Target, a bacterial acylphosphatase: METRCYTVTGRVQGVGFRFTARQTARKLEIKGWVRNNPDGSVTVLAHAERHALDALESFLQRGPYGARVDGVDVEIVENTDVGEEFHVRH

Starting antibody Fv, with the heavy (HC) and light (LC) chains each numbered sequentially: VH: QVQLQQPGAELVKPGASVRLSCKASGYDFTYHRIYWVRQRPGQGLQSIGGINPRDGNANFNERFKTKATLTVDKSSSIAYLQLNSLTSEDSAVYYCTRNGFKVDSGGFAYWGQGTLVTVSA VL: DIQMTQTTSSLSASLGDRVTISCRASQDISNYLNWYQQKPDGTVKLLIYYASNLESGVSSRFSGSGSGTDYSLTIKNLEQEDIATYFCQQSYSWLRTFGGGTKLEIK

The two are predicted to dock like this:
Amino acid sequence: METRCYTVTGRVQGVGFRFTARQTARKLEIKGWVRNNPDGSVTVLAHAERHALDALESFLQRGPYGARVDGVDVEIVENTDVGEEFHVRH
Amino acid sequence: QVQLQQPGAELVKPGASVRLSCKASGYDFTYHRIYWVRQRPGQGLQSIGGINPRDGNANFNERFKTKATLTVDKSSSIAYLQLNSLTSEDSAVYYCTRNGFKVDSGGFAYWGQGTLVTVSA
Amino acid sequence: DIQMTQTTSSLSASLGDRVTISCRASQDISNYLNWYQQKPDGTVKLLIYYASNLESGVSSRFSGSGSGTDYSLTIKNLEQEDIATYFCQQSYSWLRTFGGGTKLEIK
Repeated sequence: METRCYTVTGRVQGVGFRFTARQTARKLEIKGWVRNNPDGSVTVLAHAERHALDALESFLQRGPYGARVDGVDVEIVENTDVGEEFHVRH
Repeated sequence: QVQLQQPGAELVKPGASVRLSCKASGYDFTYHRIYWVRQRPGQGLQSIGGINPRDGNANFNERFKTKATLTVDKSSSIAYLQLNSLTSEDSAVYYCTRNGFKVDSGGFAYWGQGTLVTVSA
Repeated sequence: DIQMTQTTSSLSASLGDRVTISCRASQDISNYLNWYQQKPDGTVKLLIYYASNLESGVSSRFSGSGSGTDYSLTIKNLEQEDIATYFCQQSYSWLRTFGGGTKLEIK
């Protein structure tokens, strides 16, 4: 189990990214959240086993239909704000 | 446990290049960017740029785009800053740094001890 | 680039005093503001991240406050070990920029 903080850049807001990320994370039993950032990027906090996180990362690099993902940056972070499920944070 | 190790000093001649090393330990090297900071004598801290060790992508402060090159050696967990066409104005302490483990932290929680670069004839 | 301004370049205070160091950003940085202590030997330590969060292992004598463009660092009950230069830094953008620093001396 580890917690990863992803920053997704590109045309990734207003394209259903947060909704689709939540659906994907829920299917993978990943806990955490997704948020739009003021600079146009999306932050995804995800806590799970590495194989589930790797699967989520593959989705983040593709993005939903209509998105253009220019980059996916990742850092390992402390598990301090994950909760029991995956939700959209505002 | 997280450590960033840098050599203490480098003495170089004007016009030469130098490659500064930053050896990381105590964490998974490919999951954290390495940033570089310059401090000239008596001056403040100045960002140079940063590199993502996972894919090697680097970003630079505009004033350093032609002066500096950032690379990594993933197998050795070493980040490199190369400075080209050195002048006396490049004499400074050069730090490598890394973010902490907190979400919403952009703060550099881990610092190398710095390498003093002296450019003299 | 986001400019970070610390208008006070040096500050002198007595042991036990309370001091406040100010930092202003050229634009709203949404609390992505960090504070550092640089000791005379060059050692740099993160004190505060995200405007007001105390870094692990840092004395509770340090606190951060502010929002938008205006931020401050407060040091209570000054000790000899607090002789240092204090830098603010924005982390709103990938290119982190630092303030010019405020040197604290204890008289």

All structures and outcomes below are unverified computational predictions, not measurements.

HC Y31I/N52V was predicted to destabilize the complex greatly. HC Y31 (CDR-H1) had hydrogen-bonded to target R4 and packed against R4, V74 and I76, while HC N52 (CDR-H2) had hydrogen-bonded to target D73. Neither aliphatic replacement can make such side-chain bonds, which may be why the mutant could not be placed reliably.

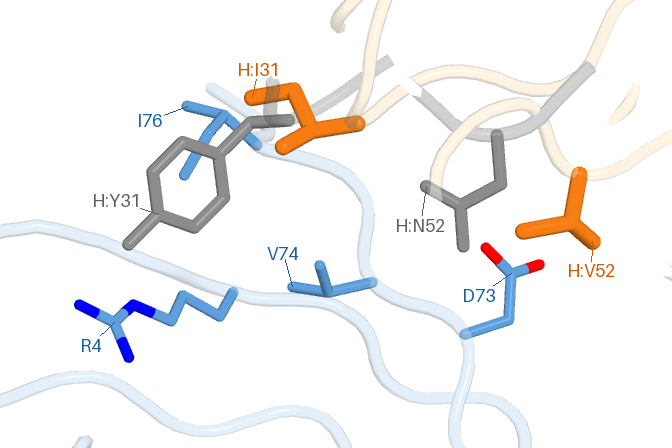
HC Y31I/N52V near target R4, D73, V74 and I76, with old side chains gray, new ones orange and target residues blue. Throughout, dashed lines are the polar contacts of just the one model drawn; only those that persist from model to model count as bonds in the text.

HC H32Y/F101Y made the modelled binder far less sticky, leaving its position uncertain. HC H32 (CDR-H1) had rested on target E75 and I76 and hydrogen-bonded to the I76 backbone. HC F101 (CDR-H3) had lain against target V77 and shared a backbone hydrogen bond with E78. A tyrosine at HC 32 may have been too long for histidine's place.

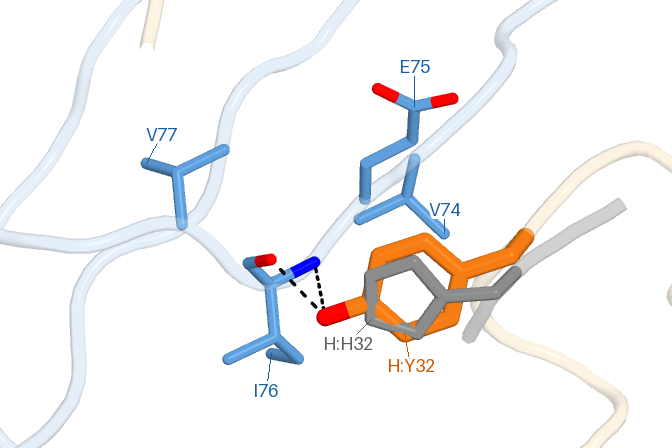
HC H32Y near target V74, E75, I76 and V77.

The HC F101Y/K102R mutant's predicted binding roughly paralleled that of the parent sequence, which was kept. HC Y101 retained the backbone bond to target E78 and packed on E78 instead of V77. Its neighbor HC K102 had leaned on E78, whereas arginine only grazed target V77, E78 and N79. HC V103 reached target T80, but HC H32 lost its bond to I76. This tolerance of F101Y suggested that H32Y had been the more damaging substitution in the previous mutant.

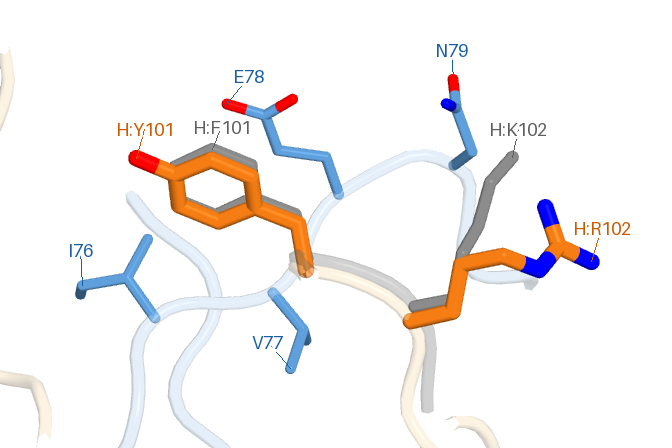
HC F101Y/K102R near target I76, V77, E78 and N79.

Carrying HC Y31Q/D104Y, the binder fell far short of the parent sequence in computed binding and had no dependable placement. Glutamine lacked the ring that HC Y31 had laid against target R4, V74 and I76. Tyrosine could not replace the salt bridge from HC D104 (CDR-H3) to target R35. Either loss could have been responsible.

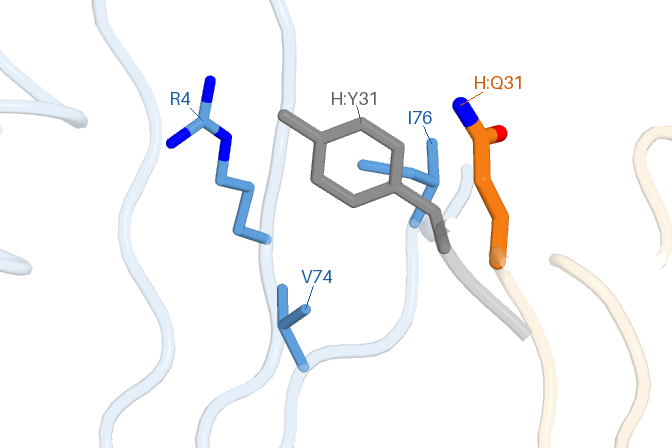
HC Y31Q near target R4, V74 and I76.

Overall, HC Y31D with LC Y92V was predicted to bind more strongly, and this mutant became the parent sequence. The binder shifted on the target. HC D31 gave up the tyrosine's contacts with target R4 and V74, but still packed on I76 and formed a backbone-to-backbone hydrogen bond with it. In CDR-L3, LC V92 settled against target P38, where tyrosine had only brushed P38 and D39.

HC R33 gained hydrogen bonds to target T7 and E75, the latter involving backbone. HC R54 lost its salt bridge to target E57, and the packing of HC H32 on I76 and HC F101 on V77 disappeared. The two smaller side chains may have let the binder sit better along the target's D73–I76 strand, though their effects were not separated.

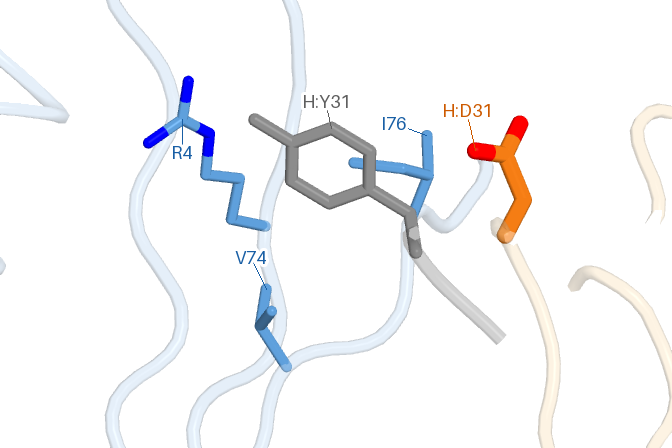
HC Y31D near target R4, V74 and I76.

HC D31L/N99S was expected to destabilize the complex severely, and no clear binding mode emerged. Leucine replaced the aspartate bonded to the backbone of target I76. Serine may have been too short to keep the hydrogen bond from HC N99 (CDR-H3) to target E75.

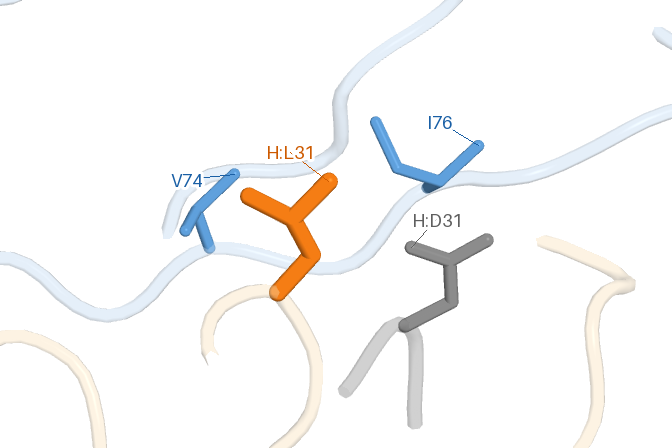
HC D31L near target V74 and I76.

LC N31K/V92Y left the binder much less sticky in the model, without a settled position. LC N31 (CDR-L1) had made no consistent target contact, while LC V92 had packed on target P38. The restored tyrosine may not have suited the shifted binder, although the added lysine could also have been at fault.

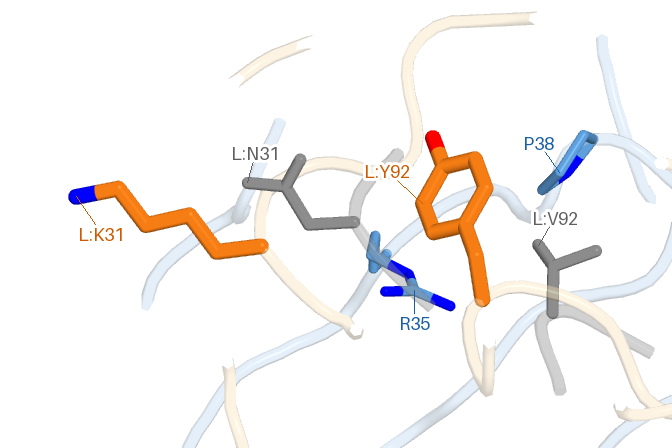
LC N31K/V92Y near target R35 and P38.

With HC D104G and LC S30E, predicted binding lagged far behind the parent sequence, and the complex was poorly defined. Glycine removed the salt bridge of HC D104, by then made with target R89, and probably loosened CDR-H3. LC S30 (CDR-L1) had just touched target P38, so glutamate may have brought negative charge near the adjacent D39.

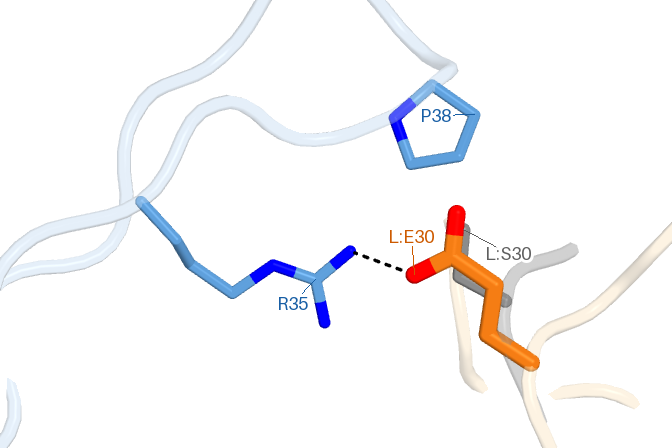
LC S30E near target R35 and P38.

The binder carrying HC R54S/V103A greatly underperformed the parent sequence in computed binding and could not be positioned with confidence. HC R54 (CDR-H2) had packed on target V74, and HC V103 (CDR-H3) on target L45 and V77. Shortening both side chains presumably left these hydrophobic residues less well covered.

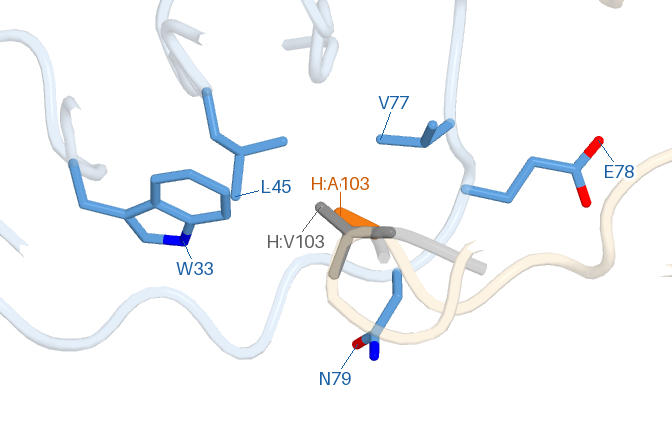
HC V103A near target W33, L45, V77, E78 and N79.

Taken together, HC N99R/F101W gave stronger predicted binding and was carried forward as the parent sequence. Where HC N99 had hydrogen-bonded to target E75, arginine packed against it and formed a salt bridge. HC W101 kept the backbone bond to target E78 and added packing on that residue.

Charge pairing and the broader ring plausibly outweighed the costs. HC R33 lost its hydrogen bond to target T7 and its own salt bridge with E75, and HC R54 came close to the similarly charged target R4.

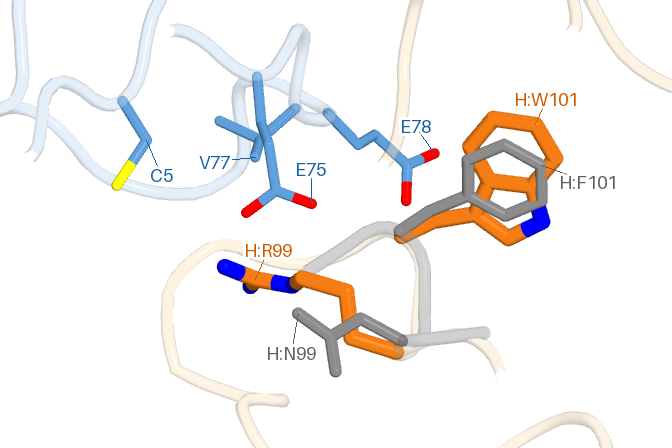
HC N99R/F101W near target C5, E75, V77 and E78.

The predicted outcome of HC D31S/N52Y was a much less stable complex with no trustworthy arrangement. HC D31 had packed on target I76 and bonded to its backbone. HC N52 had hydrogen-bonded to both target D73 and the V74 backbone, a close fit that a bulky ring was unlikely to reproduce.

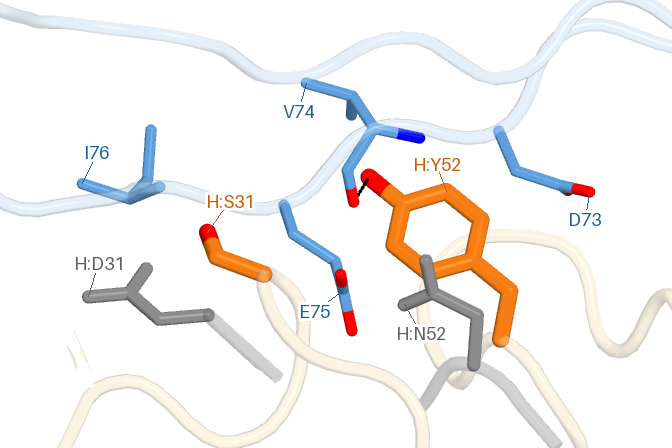
HC D31S/N52Y near target D73, V74, E75 and I76.

LC Q27R/S93K rendered the modelled binder far less sticky and its placement unreliable. LC Q27 (CDR-L1) had skimmed target P38, and LC S93 (CDR-L3) had packed against target D39. Lysine might in principle pair with that aspartate, so the earlier contacts did not readily explain the loss.

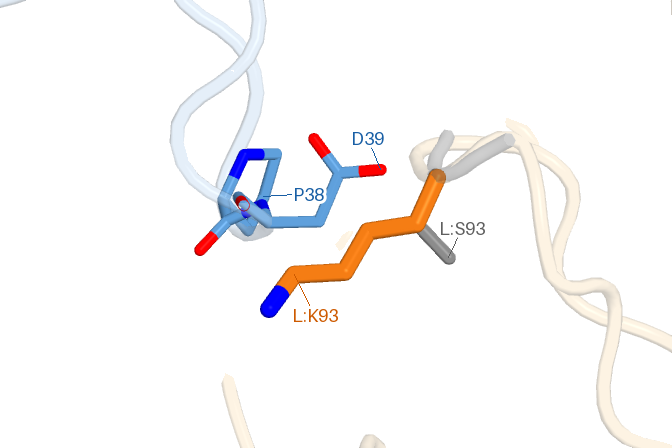
LC S93K near target P38 and D39, with the mutant overlaid on the parent sequence's pose.

For HC D104S with LC L95A, expected binding was far below that of the parent sequence, and no convincing complex formed. HC D104 had by then only a marginal contact with target R89, and LC L95 (CDR-L3) had no persistent contact. Such slight involvement did not account for the result, though either residue may have supported its loop's shape.

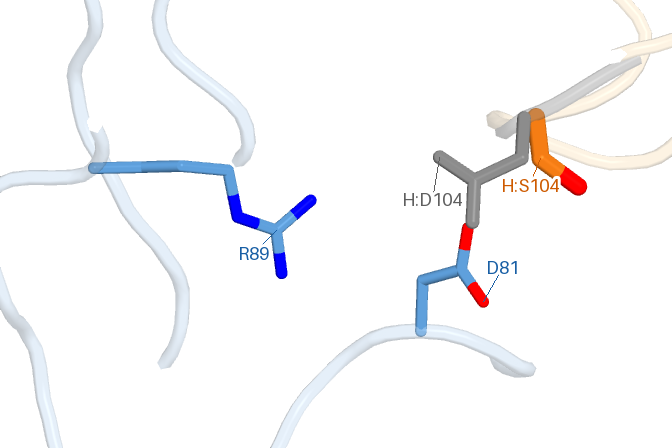
HC D104S near target D81 and R89.

Bearing HC V103Y and LC V92E, the binder did far worse than the parent sequence in predicted binding. HC V103 had packed on target L45, and tyrosine extended this to W33 and T80. LC E92 still lay against target P38, as valine had, but put a negative charge beside D39. That repulsion may have outweighed the extra packing, although the tyrosine could itself have fitted poorly.

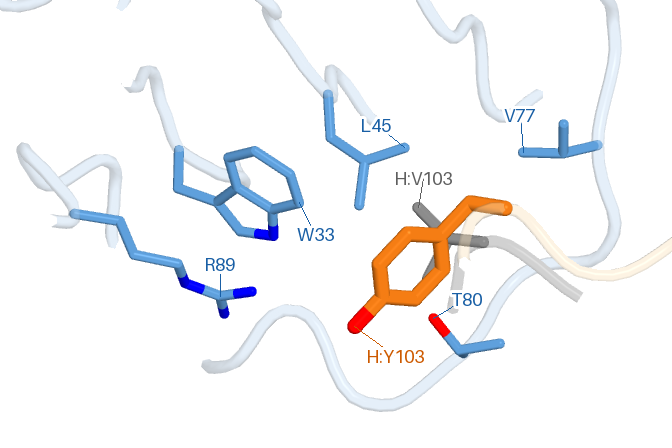
HC V103Y near target W33, L45, V77, T80 and R89.

All told, HC G106L with LC W94S was predicted to bind much more strongly, and it became the parent sequence. HC 106 (CDR-H3) had no lasting target contact as either glycine or leucine. LC W94 (CDR-L3) had faintly touched target D39, and serine made no regular contact. Packing on D39 passed from LC S93 to LC V92. These small changes did not explain the gain, which may have come from how the two loops were shaped or packed together.

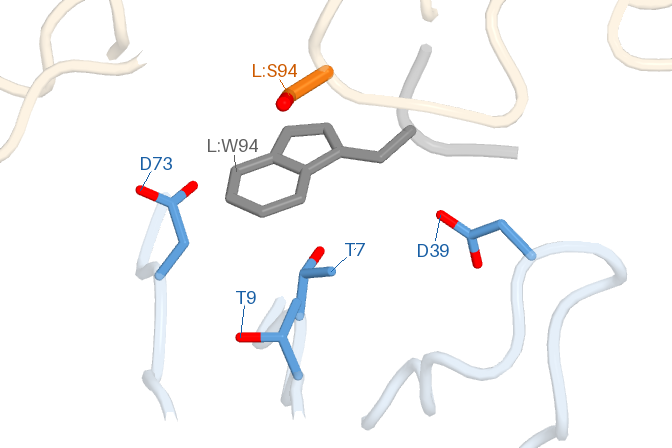
LC W94S with target T7, T9, D39 and D73.

The best design overall carried HC Y31D/N99R/F101W/G106L and LC Y92V/W94S. It had a confidently modelled interface and far better predicted binding than the starting Fv.

Final sequence: VH: QVQLQQPGAELVKPGASVRLSCKASGYDFTDHRIYWVRQRPGQGLQSIGGINPRDGNANFNERFKTKATLTVDKSSSIAYLQLNSLTSEDSAVYYCTRRGWKVDSLGFAYWGQGTLVTVSA VL: DIQMTQTTSSLSASLGDRVTISCRASQDISNYLNWYQQKPDGTVKLLIYYASNLESGVSSRFSGSGSGTDYSLTIKNLEQEDIATYFCQQSVSSLRTFGGGTKLEIK

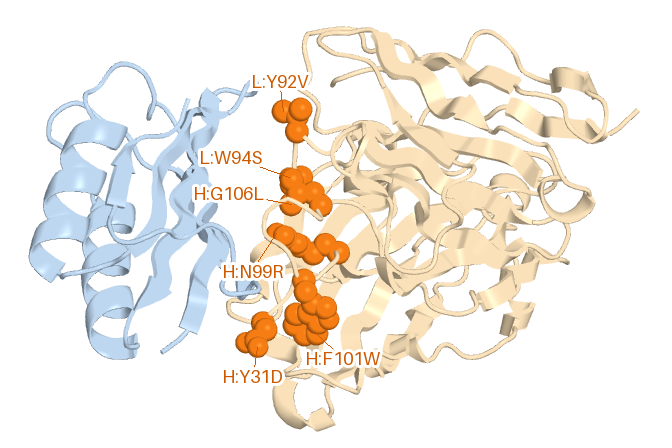
The final complex, with the target pale blue, the binder pale orange and side chains that differ from the start as orange spheres.

The predictions favored a binder that followed the target's D73–I76 strand and the loop after it with backbone hydrogen bonds and complementary charge. Aspartate at HC 31 and histidine at HC 32 bonded to the target I76 backbone, and a small amide at HC 52 bridged D73 and V74. Arginines at HC 33 and 99 paired with target D73 and E75. An aromatic residue at HC 101, tryptophan in the best design, packed on E78 and bonded to its backbone.

Around this strand, HC R54 covered target V74, and compact hydrophobic side chains suited two sites: HC V103 on target W33 and L45, and LC V92 on target P38 and D39. LC Y32 hydrogen-bonded to target R35 and also packed on P38. Leucine at HC 106 and serine at LC 94 were favored together despite making no steady contact.

The models argued against tyrosine at HC 32, replacing HC N52 or D104, trimming HC R54 and V103 together, and placing acidic side chains near target P38 and D39. Because every substitution was tested with a partner, these single-position preferences remained inferences.